A glutamate sits on the exposed edge of a β-sheet, with a lysine and an arginine close by. That mix of charges marks the site we are looking at, on a YcnI-like domain-containing protein from Gammaproteobacteria.

Here is the target: MKKLTTAILASTVMGLSFSGSVSAHASLETPSAEVGSTYKGVMRIGHGCEGSATQVVRIELPLELRRVKPMPKPGWKLETVSKKLDTPFDYYGKTITEDVREIIWSGGNLEDGHYDEFVFRGKVAGEADQVLHLSTTQECVKGENSWTQIPAPGQDSHDLKRPAPQLKLVTSHEHKH

And here is our starting minibinder, 64 residues long: QPLGSLAGYTPRVLRKMLERVEAAAEDPDVTVHFYDPDPDDAEWVPRTPDDFTPEERAELEAAQ

Predicted structure:
């Protein structure tokens, strides 16, 4: 009596486990920062707008990111929008009465099939466990992607179509996480 | 590279840039700074609508 053990099942189905999970959102490389530290922000852009190239990247800065300096990018023009502060603060012996609220890189051509990073640095204020939102807009040859959605209390940001990139504030002596 | 160059801008981007400059001219609490291309100079200089060159204005008109 011979038994044919055709155990050649299922193994071929495993090839689908690599399917990407999240859409290529605008996102921060490091999504946490210690209160009081200097934070290097790296905004990652992984695709254009429905296949068209990105020509503008605009980031809206929360008040808790102070004295932000954007990194110039070859082939892009750079501008900032500053606004008067309701509450001035001291910074290295100077009273700061206005601060950067928007960074705009424009005039580039980031093709849809290419990846790039938009870099800035700033000083972190605020409180541990606070979540900041860095609303980010791509303006493309055609259309735009507005990463500006903020989850409601108790809502998972993964349920949002275009969530604003998040920055979680932590304490320096509790960064074991 | 001079900040007055329109090379690399589309008409839509230029129009939005001009709108921000115009809005800042009407609101004393808002300032728009363009990056100075001199890498040794971090001073920000506000721009006004009058800072656009004739070439920049011609590009805007051609795009309309």
């Amino acid at each position: 009596m011979k038994k044919l053990t055709t155990a050649i099942l299922a193994s071929t189905v495993m090839g689908l486990s690599f399917s990407g999970s999240v859409s290529a959102h605008a996102s921060l490389e490091t999504p946490s920062a210690e209160v009081g530290s200097t934070y290097k922000g790296v905004m990652r852009i992984g695709h254009g707008c429905e296949g068209s190239a990105t020509q503008v990247v605009r980031i809206e800065l929360p008040l808790e990111l102070r004295r932000v300096k954007p990194m110039p990018k070859p082939g892009w023009k750079l501008e900032t929008v500053s606004k008067k502060l309701d509450t001035p603060f001291d910074y290295y012996g100077k009273t700061i009465t206005e601060d950067v609220r928007e960074i705009i890189w424009s005039g580039g051509n980031l093709e849809d099939g290419h990846y790039d990073e938009f870099v800035f640095r700033g000083k972190v204020a605020g409180e541990a466990d606070q979540v900041l939102h860095l609303s980010t807009t791509q303006e493309c040859v055609k259309g735009e992607n507005s990463w500006t959605q903020i989850p409601a209390p108790g809502q998972d940001s993964h349920d949002l179509k275009r969530p604003a990139p998040q920055l979680k504030l932590v304490t320096s002596h509790e960064h074991k996480h | 590279q001079p900040l007055g160059s329109l090379a690399g801008y589309t008409p839509r981007v230029l129009r939005k840039m001009l709108e921000r400059v115009e809005a800042a001219a009407e609101d004393p609490d808002v300032t728009v700074h363009f990056y100075d291309p001199d890498p040794d100079d971090a001073e920000w200089v506000p721009r006004t609508p009058d800072d656009f060159t004739p070439e920049e204005r011609a590009e805007l008109e051609a795009a309309q």

All the structures and outcomes are computed rather than measured, so real binding may differ.

Our glutamate is the target's Glu79. The binder lays a strand alongside it, pairing backbones with target Leu78, Thr80 and Ser82, while its first helix reaches across to target Glu139.

## Mutant 1: Q1D, R20N

This mutant is predicted to bind more weakly than the starting design. Binder Gln1 only grazes the target, but Arg20 forms a salt bridge with target Glu79 and leans on Ile104. With both replaced, no reliable pose emerges. Losing the arginine is the likelier cause, though we cannot separate the two.

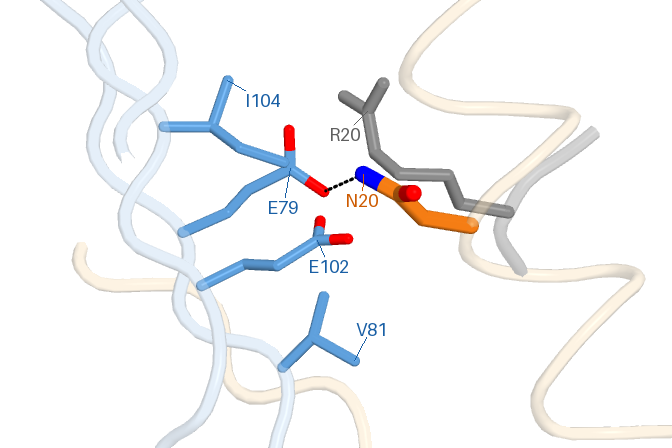
R20N near target Glu79, Val81, Glu102 and Ile104, with the old side chain gray, the new one orange and target residues blue. The close-ups each come from a single predicted structure, whose polar contacts are dashed; a bond that most other predictions lack is treated as absent in the text.

## Mutant 2: M17E, H33N

This pair helps predicted binding, and we carry it forward. Binder Asn33 keeps histidine's backbone hydrogen bond to target Thr80. Binder Glu17 brings a like charge near target Glu79, which loses its salt bridge to Arg20. The compensation may lie elsewhere: binder Tyr9 and Arg12 gain hydrogen bonds to the target backbone at Gly107 and Gly143.

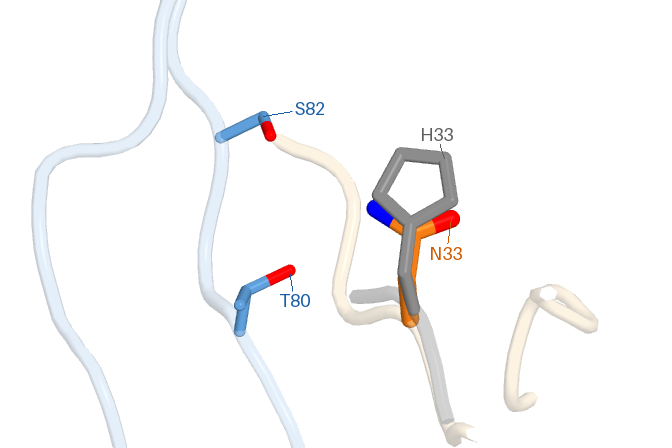
H33N beside target Thr80 and Ser82.

## Mutant 3: P39E

Set against the best design so far, P39E has superior computed binding, so it stays. Neither residue makes a lasting target contact from this loop. Yet binder Lys16, Arg20 and Asp36 gain salt bridges to target Glu139, Glu79 and Lys77, respectively. Perhaps removing a rigid proline lets the binder settle differently.

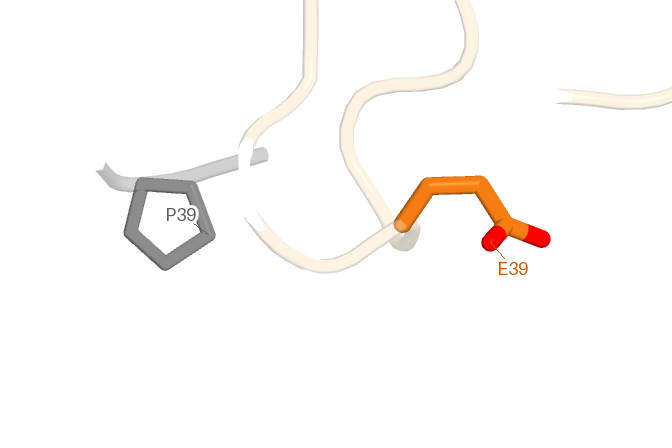
P39E, with the old binder laid onto the new pose and no target residue close enough to draw.

## Mutant 4: Y9Q, R12H, N33H, D38I

Owing to these substitutions, the modelled complex weakens greatly. Binder Tyr9, Arg12 and Asp38 hydrogen-bond to the target backbone: the tyrosine at Gly107, the arginine at Cys140 and Gly143, the aspartate at Gly75. Their replacements lose all those bonds, while position 33 keeps its strand pairing. The losses probably add up.

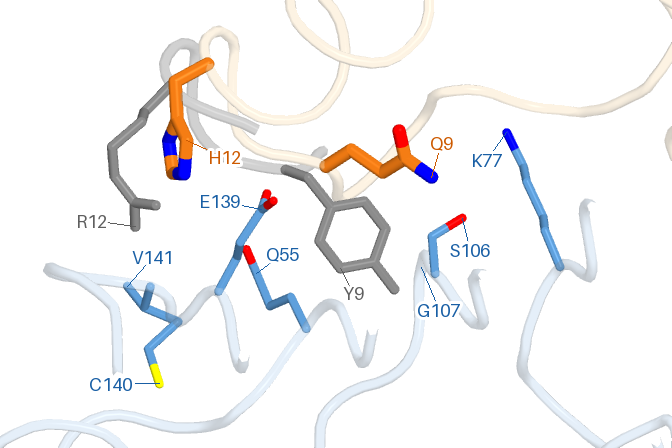
Y9Q and R12H near target Gln55, Gly107, Glu139 and Cys140.

## Mutant 5: D38Y

The model says D38Y weakens the interface. Tyrosine keeps the hydrogen bond to target Gly75, but rests against that glycine instead of Pro74, and neighbouring binder Pro37 leaves target Pro72. A bulky ring seems to fit this loop less well than a small acid.

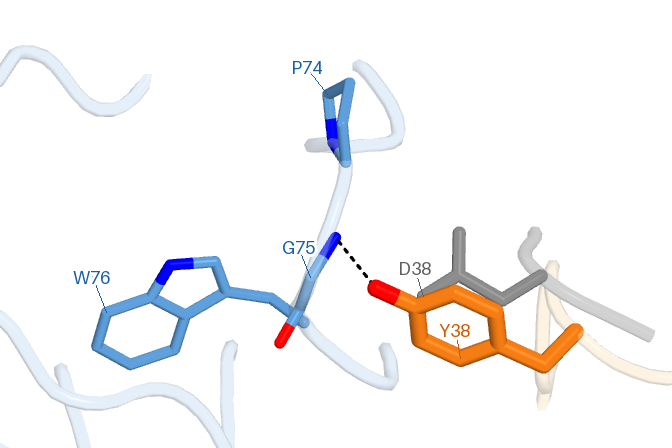
D38Y beside target Pro74, Gly75 and Trp76.

## Mutant 6: E59V

E59V is expected to bind on par with the best design so far, and we leave it aside. Position 59, in the binder's second helix, makes no stable target contact as either glutamate or valine. Contacts elsewhere rearrange without a net gain.

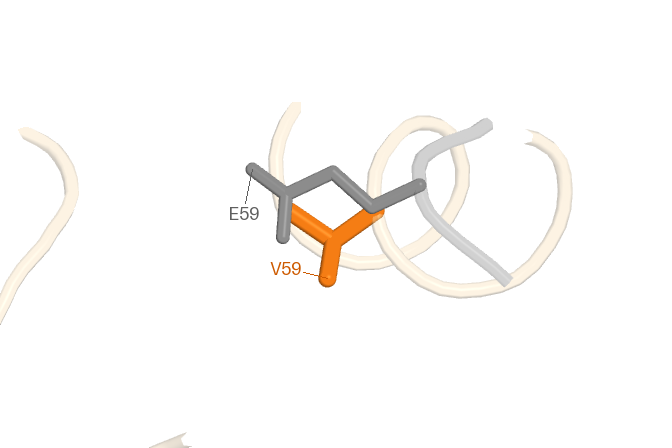
E59V, with the old binder laid onto the new pose and no target residue within drawing range.

## Mutant 7: W44F, P46E, D51T, E59V

Together these are predicted to help binding, and we keep all four. Only binder position 44 touches the target: phenylalanine holds on to Leu78 and Thr80, giving up tryptophan's reach to Pro70 and Glu79. Elsewhere, binder Gly8 gains a backbone bond to target Gly107, and binder Tyr9 meets target Lys77. No single substitution can claim the credit.

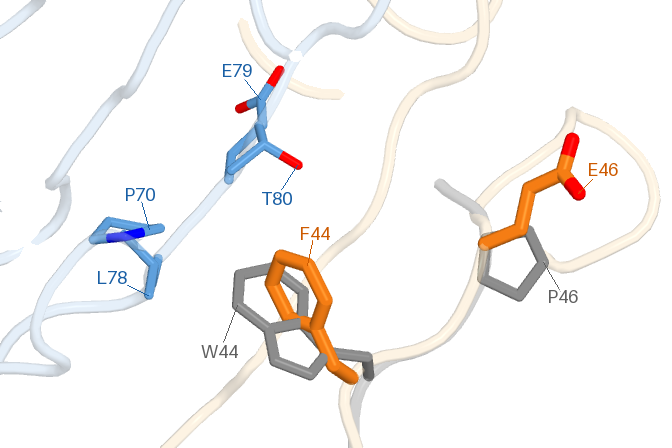
W44F and P46E, with target Pro70, Leu78, Glu79 and Thr80.

## Mutant 8: Y9D, V13A

Compared with the best design so far, predicted binding is far inferior. Binder Asp9 forms a salt bridge with target Lys77, but loses tyrosine's packing there and its contacts with Gly107. Binder Ala13 falls short of target Gln55 and Val56, which valine covers, and the pose shifts. New charge pairs apparently cannot replace that close fit.

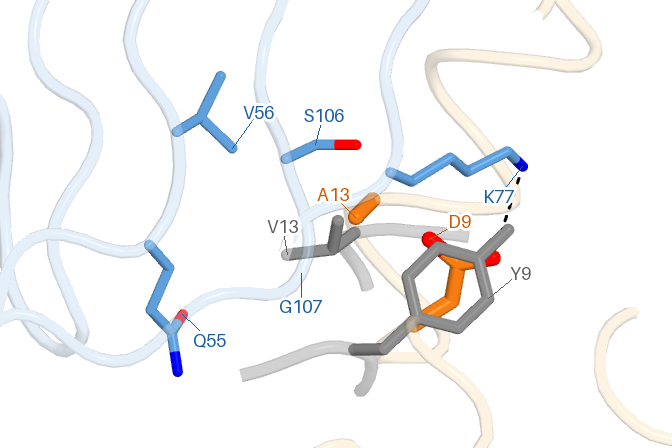
Y9D and V13A near target Gln55, Val56, Lys77 and Gly107.

## Mutant 9: G8A, D38S

With this pair, the complex is expected to weaken. Binder Ala8 trades glycine's backbone bond to target Gly107 for one to Gln55 and adds some packing. Binder Ser38 loses aspartate's bond to target Gly75. That fits a preference for aspartate, though the alanine may also contribute.

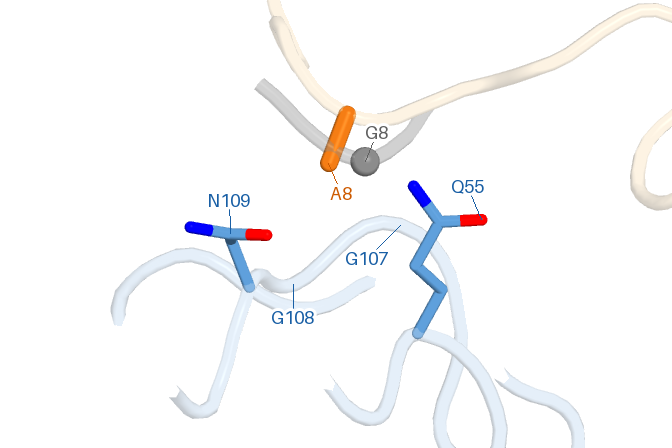
G8A among target Gln55, Gly107, Gly108 and Asn109.

## Mutant 10: E22R, A23R

The model says these arginines strengthen the interface, so we carry them forward. Neither helix position engages the target steadily, before or after. Binder Gly8 and Tyr9 exchange their backbone bonds with target Gly107 for hydrogen bonds to Gln55 and Ser106. The contacts do not really explain the gain.

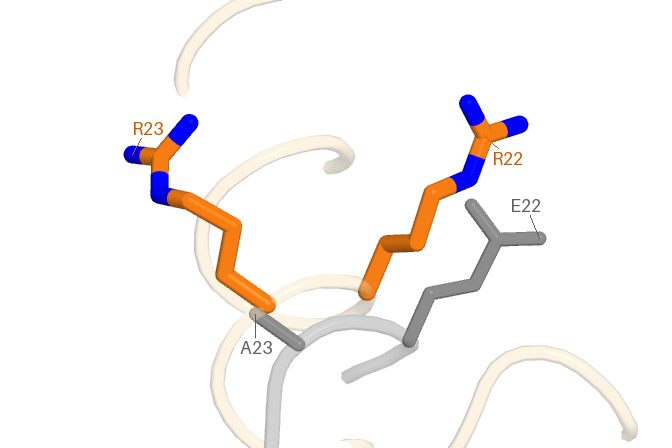
E22R and A23R, with no target residue near enough to draw.

## Mutant 11: E17D, R20Q

This mutant is predicted to bind far more weakly. By now, binder Glu17 lies against target Val56 and forms a salt bridge with target Arg58, on which binder Arg20 also rests. The shorter Asp17 pairs with target Lys77 instead, and Gln20 hydrogen-bonds to Arg58. Dismantling the arrangement around Arg58 is a plausible cost.

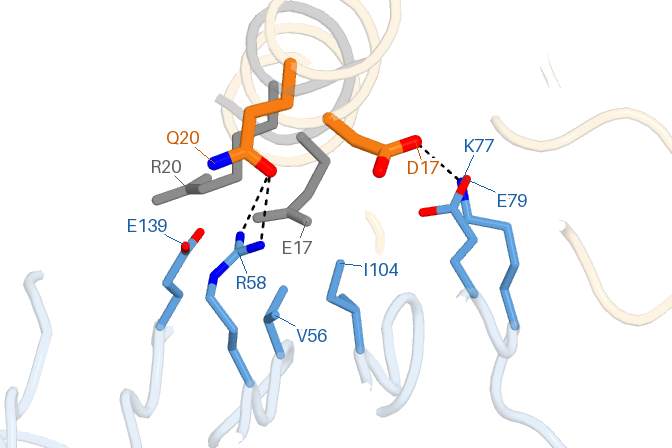
E17D and R20Q near target Val56, Arg58, Lys77 and Glu79.

## Mutant 12: V13I, V32A, Y35K, F44K

This set badly hurts predicted binding, leaving no dependable pose. All four original binder residues supply packing: Val13 on target Gln55 and Glu139, Val32 on Glu79, Tyr35 on Pro72, and Phe44 on Thr80. Lysines are probably poor stand-ins for the rings, but any of the four could matter.

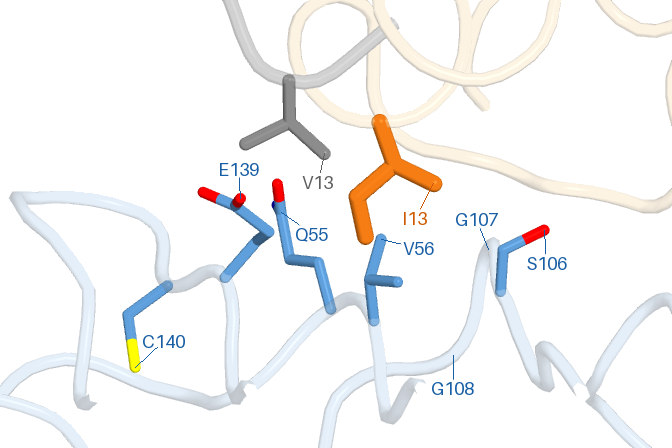
V13I, with the mutant laid onto the earlier design's pose, near target Gln55, Val56 and Glu139.

## Mutant 13: S5W, V21Y

Against the best design so far, computed binding comes out far inferior. Binder position 5 only brushes target Lys77 either way. Binder Tyr21 hydrogen-bonds to target Glu79, which valine hardly reaches, but binder Val32 loses its packing there, as do Val13 and Lys16 on target Glu139. The large ring may be levering the helix away.

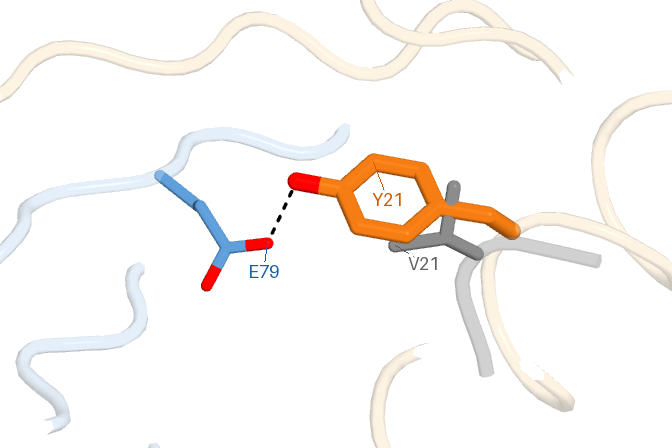
V21Y beside target Glu79.

## Mutant 14: G8N, V32K

Owing to this pair, the modelled complex weakens sharply and its pose becomes uncertain. Beforehand, binder Gly8 bonds through its backbone to target Gln55, and binder Val32 sits against target Glu79. Lysine might seem a natural partner for that acid, but it may not fit, or the loop may need glycine's flexibility.

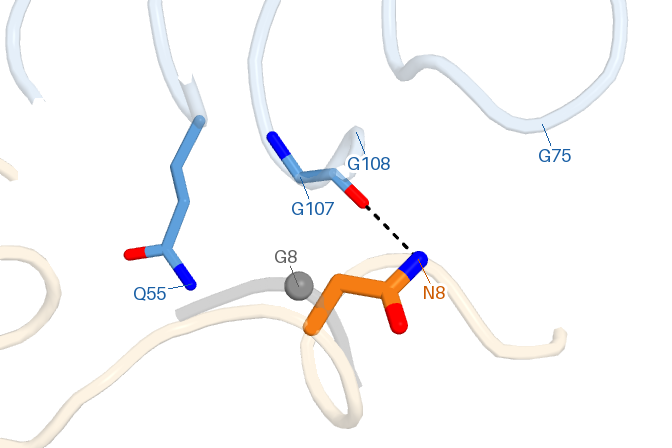
G8N near target Gln55, Gly75, Gly107 and Gly108.

## Mutant 15: N33Y, D36N

The model says these leave the interface about as strong, and we do not keep them. Binder Tyr33 retains the bond to target Thr80, as we would expect of a backbone interaction. Binder Asn36 still touches target Lys77 without the salt bridge, suggesting that this charge is dispensable, unless the tyrosine compensates.

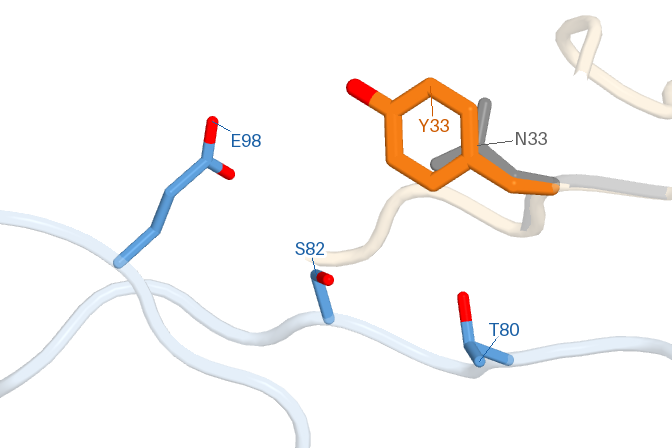
N33Y beside target Thr80, Ser82 and Glu98.

## Mutant 16: R20K

R20K is expected to bind far more weakly than the best design so far. Binder Arg20 lies against target Arg58 despite their like charges, whereas lysine yields no trustworthy pose. Positive charge alone therefore seems insufficient. Arginine's flat guanidinium group can stack and share hydrogen bonds widely, and lysine, glutamine and asparagine all lack that group.

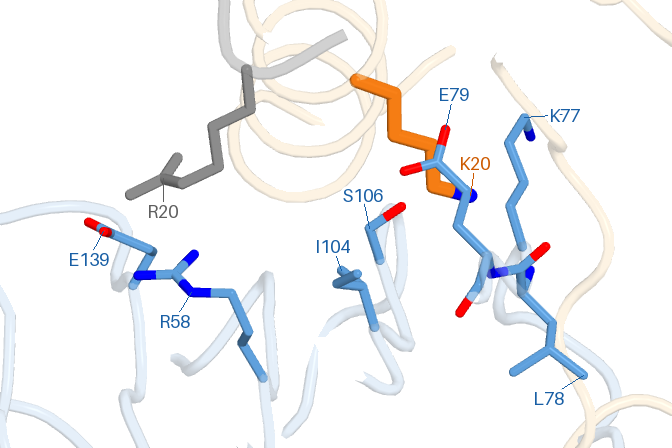
R20K, with the mutant laid onto the earlier design's pose, near target Arg58, Glu79 and Ile104.

## What this target wants

The overall best is mutant 10, carrying M17E, E22R, A23R, H33N, P39E, W44F, P46E, D51T and E59V. It is predicted to bind far better than the start, with a confidently modelled interface.

Here is its sequence: QPLGSLAGYTPRVLRKELERVRRAAEDPDVTVNFYDPDEDDAEFVERTPDTFTPEERAVLEAAQ

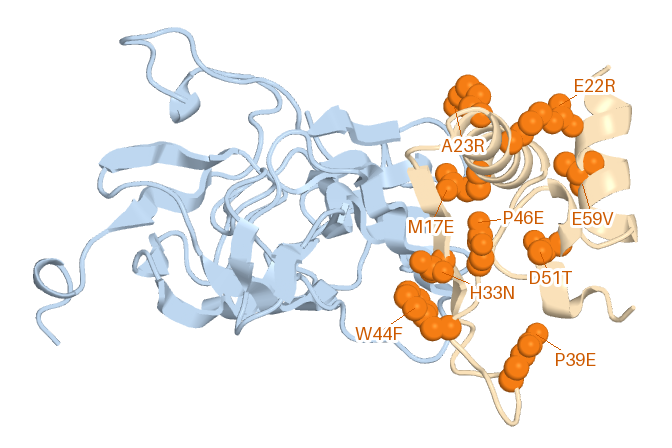
The whole final complex, with the target pale blue, the binder pale orange and side chains that differ from the start as orange spheres.

So what do the predictions favor? They favor a binder whose backbone, from Asp29 to Tyr35, pairs with the target's edge from Lys84 to Leu78. Binder position 33 keeps that pairing with varied side chains, while Val32, Phe34, Tyr35 and a ring at 44 supply packing. A small acid at binder position 38 suits the target's Pro74 and Gly75.

On the binder's helix, the clearest preference is arginine at 20, which joins Glu17 at target Arg58. Binder Arg12 and Lys16 offer positive charge to target Glu139, with a compact Val13 between them, and binder Gly8 and Tyr9 fit near target Gln55 and Ser106.

The predictions argue most directly against lysine at 20 and tyrosine at 38. Less certainly, since the substitutions come in groups, they disfavor removing the rings at 9, 35 and 44, replacing Gly8, Arg12, Val13 or Val32, and adding bulk at 21. On this target, a new polar contact is seldom predicted to pay for lost packing.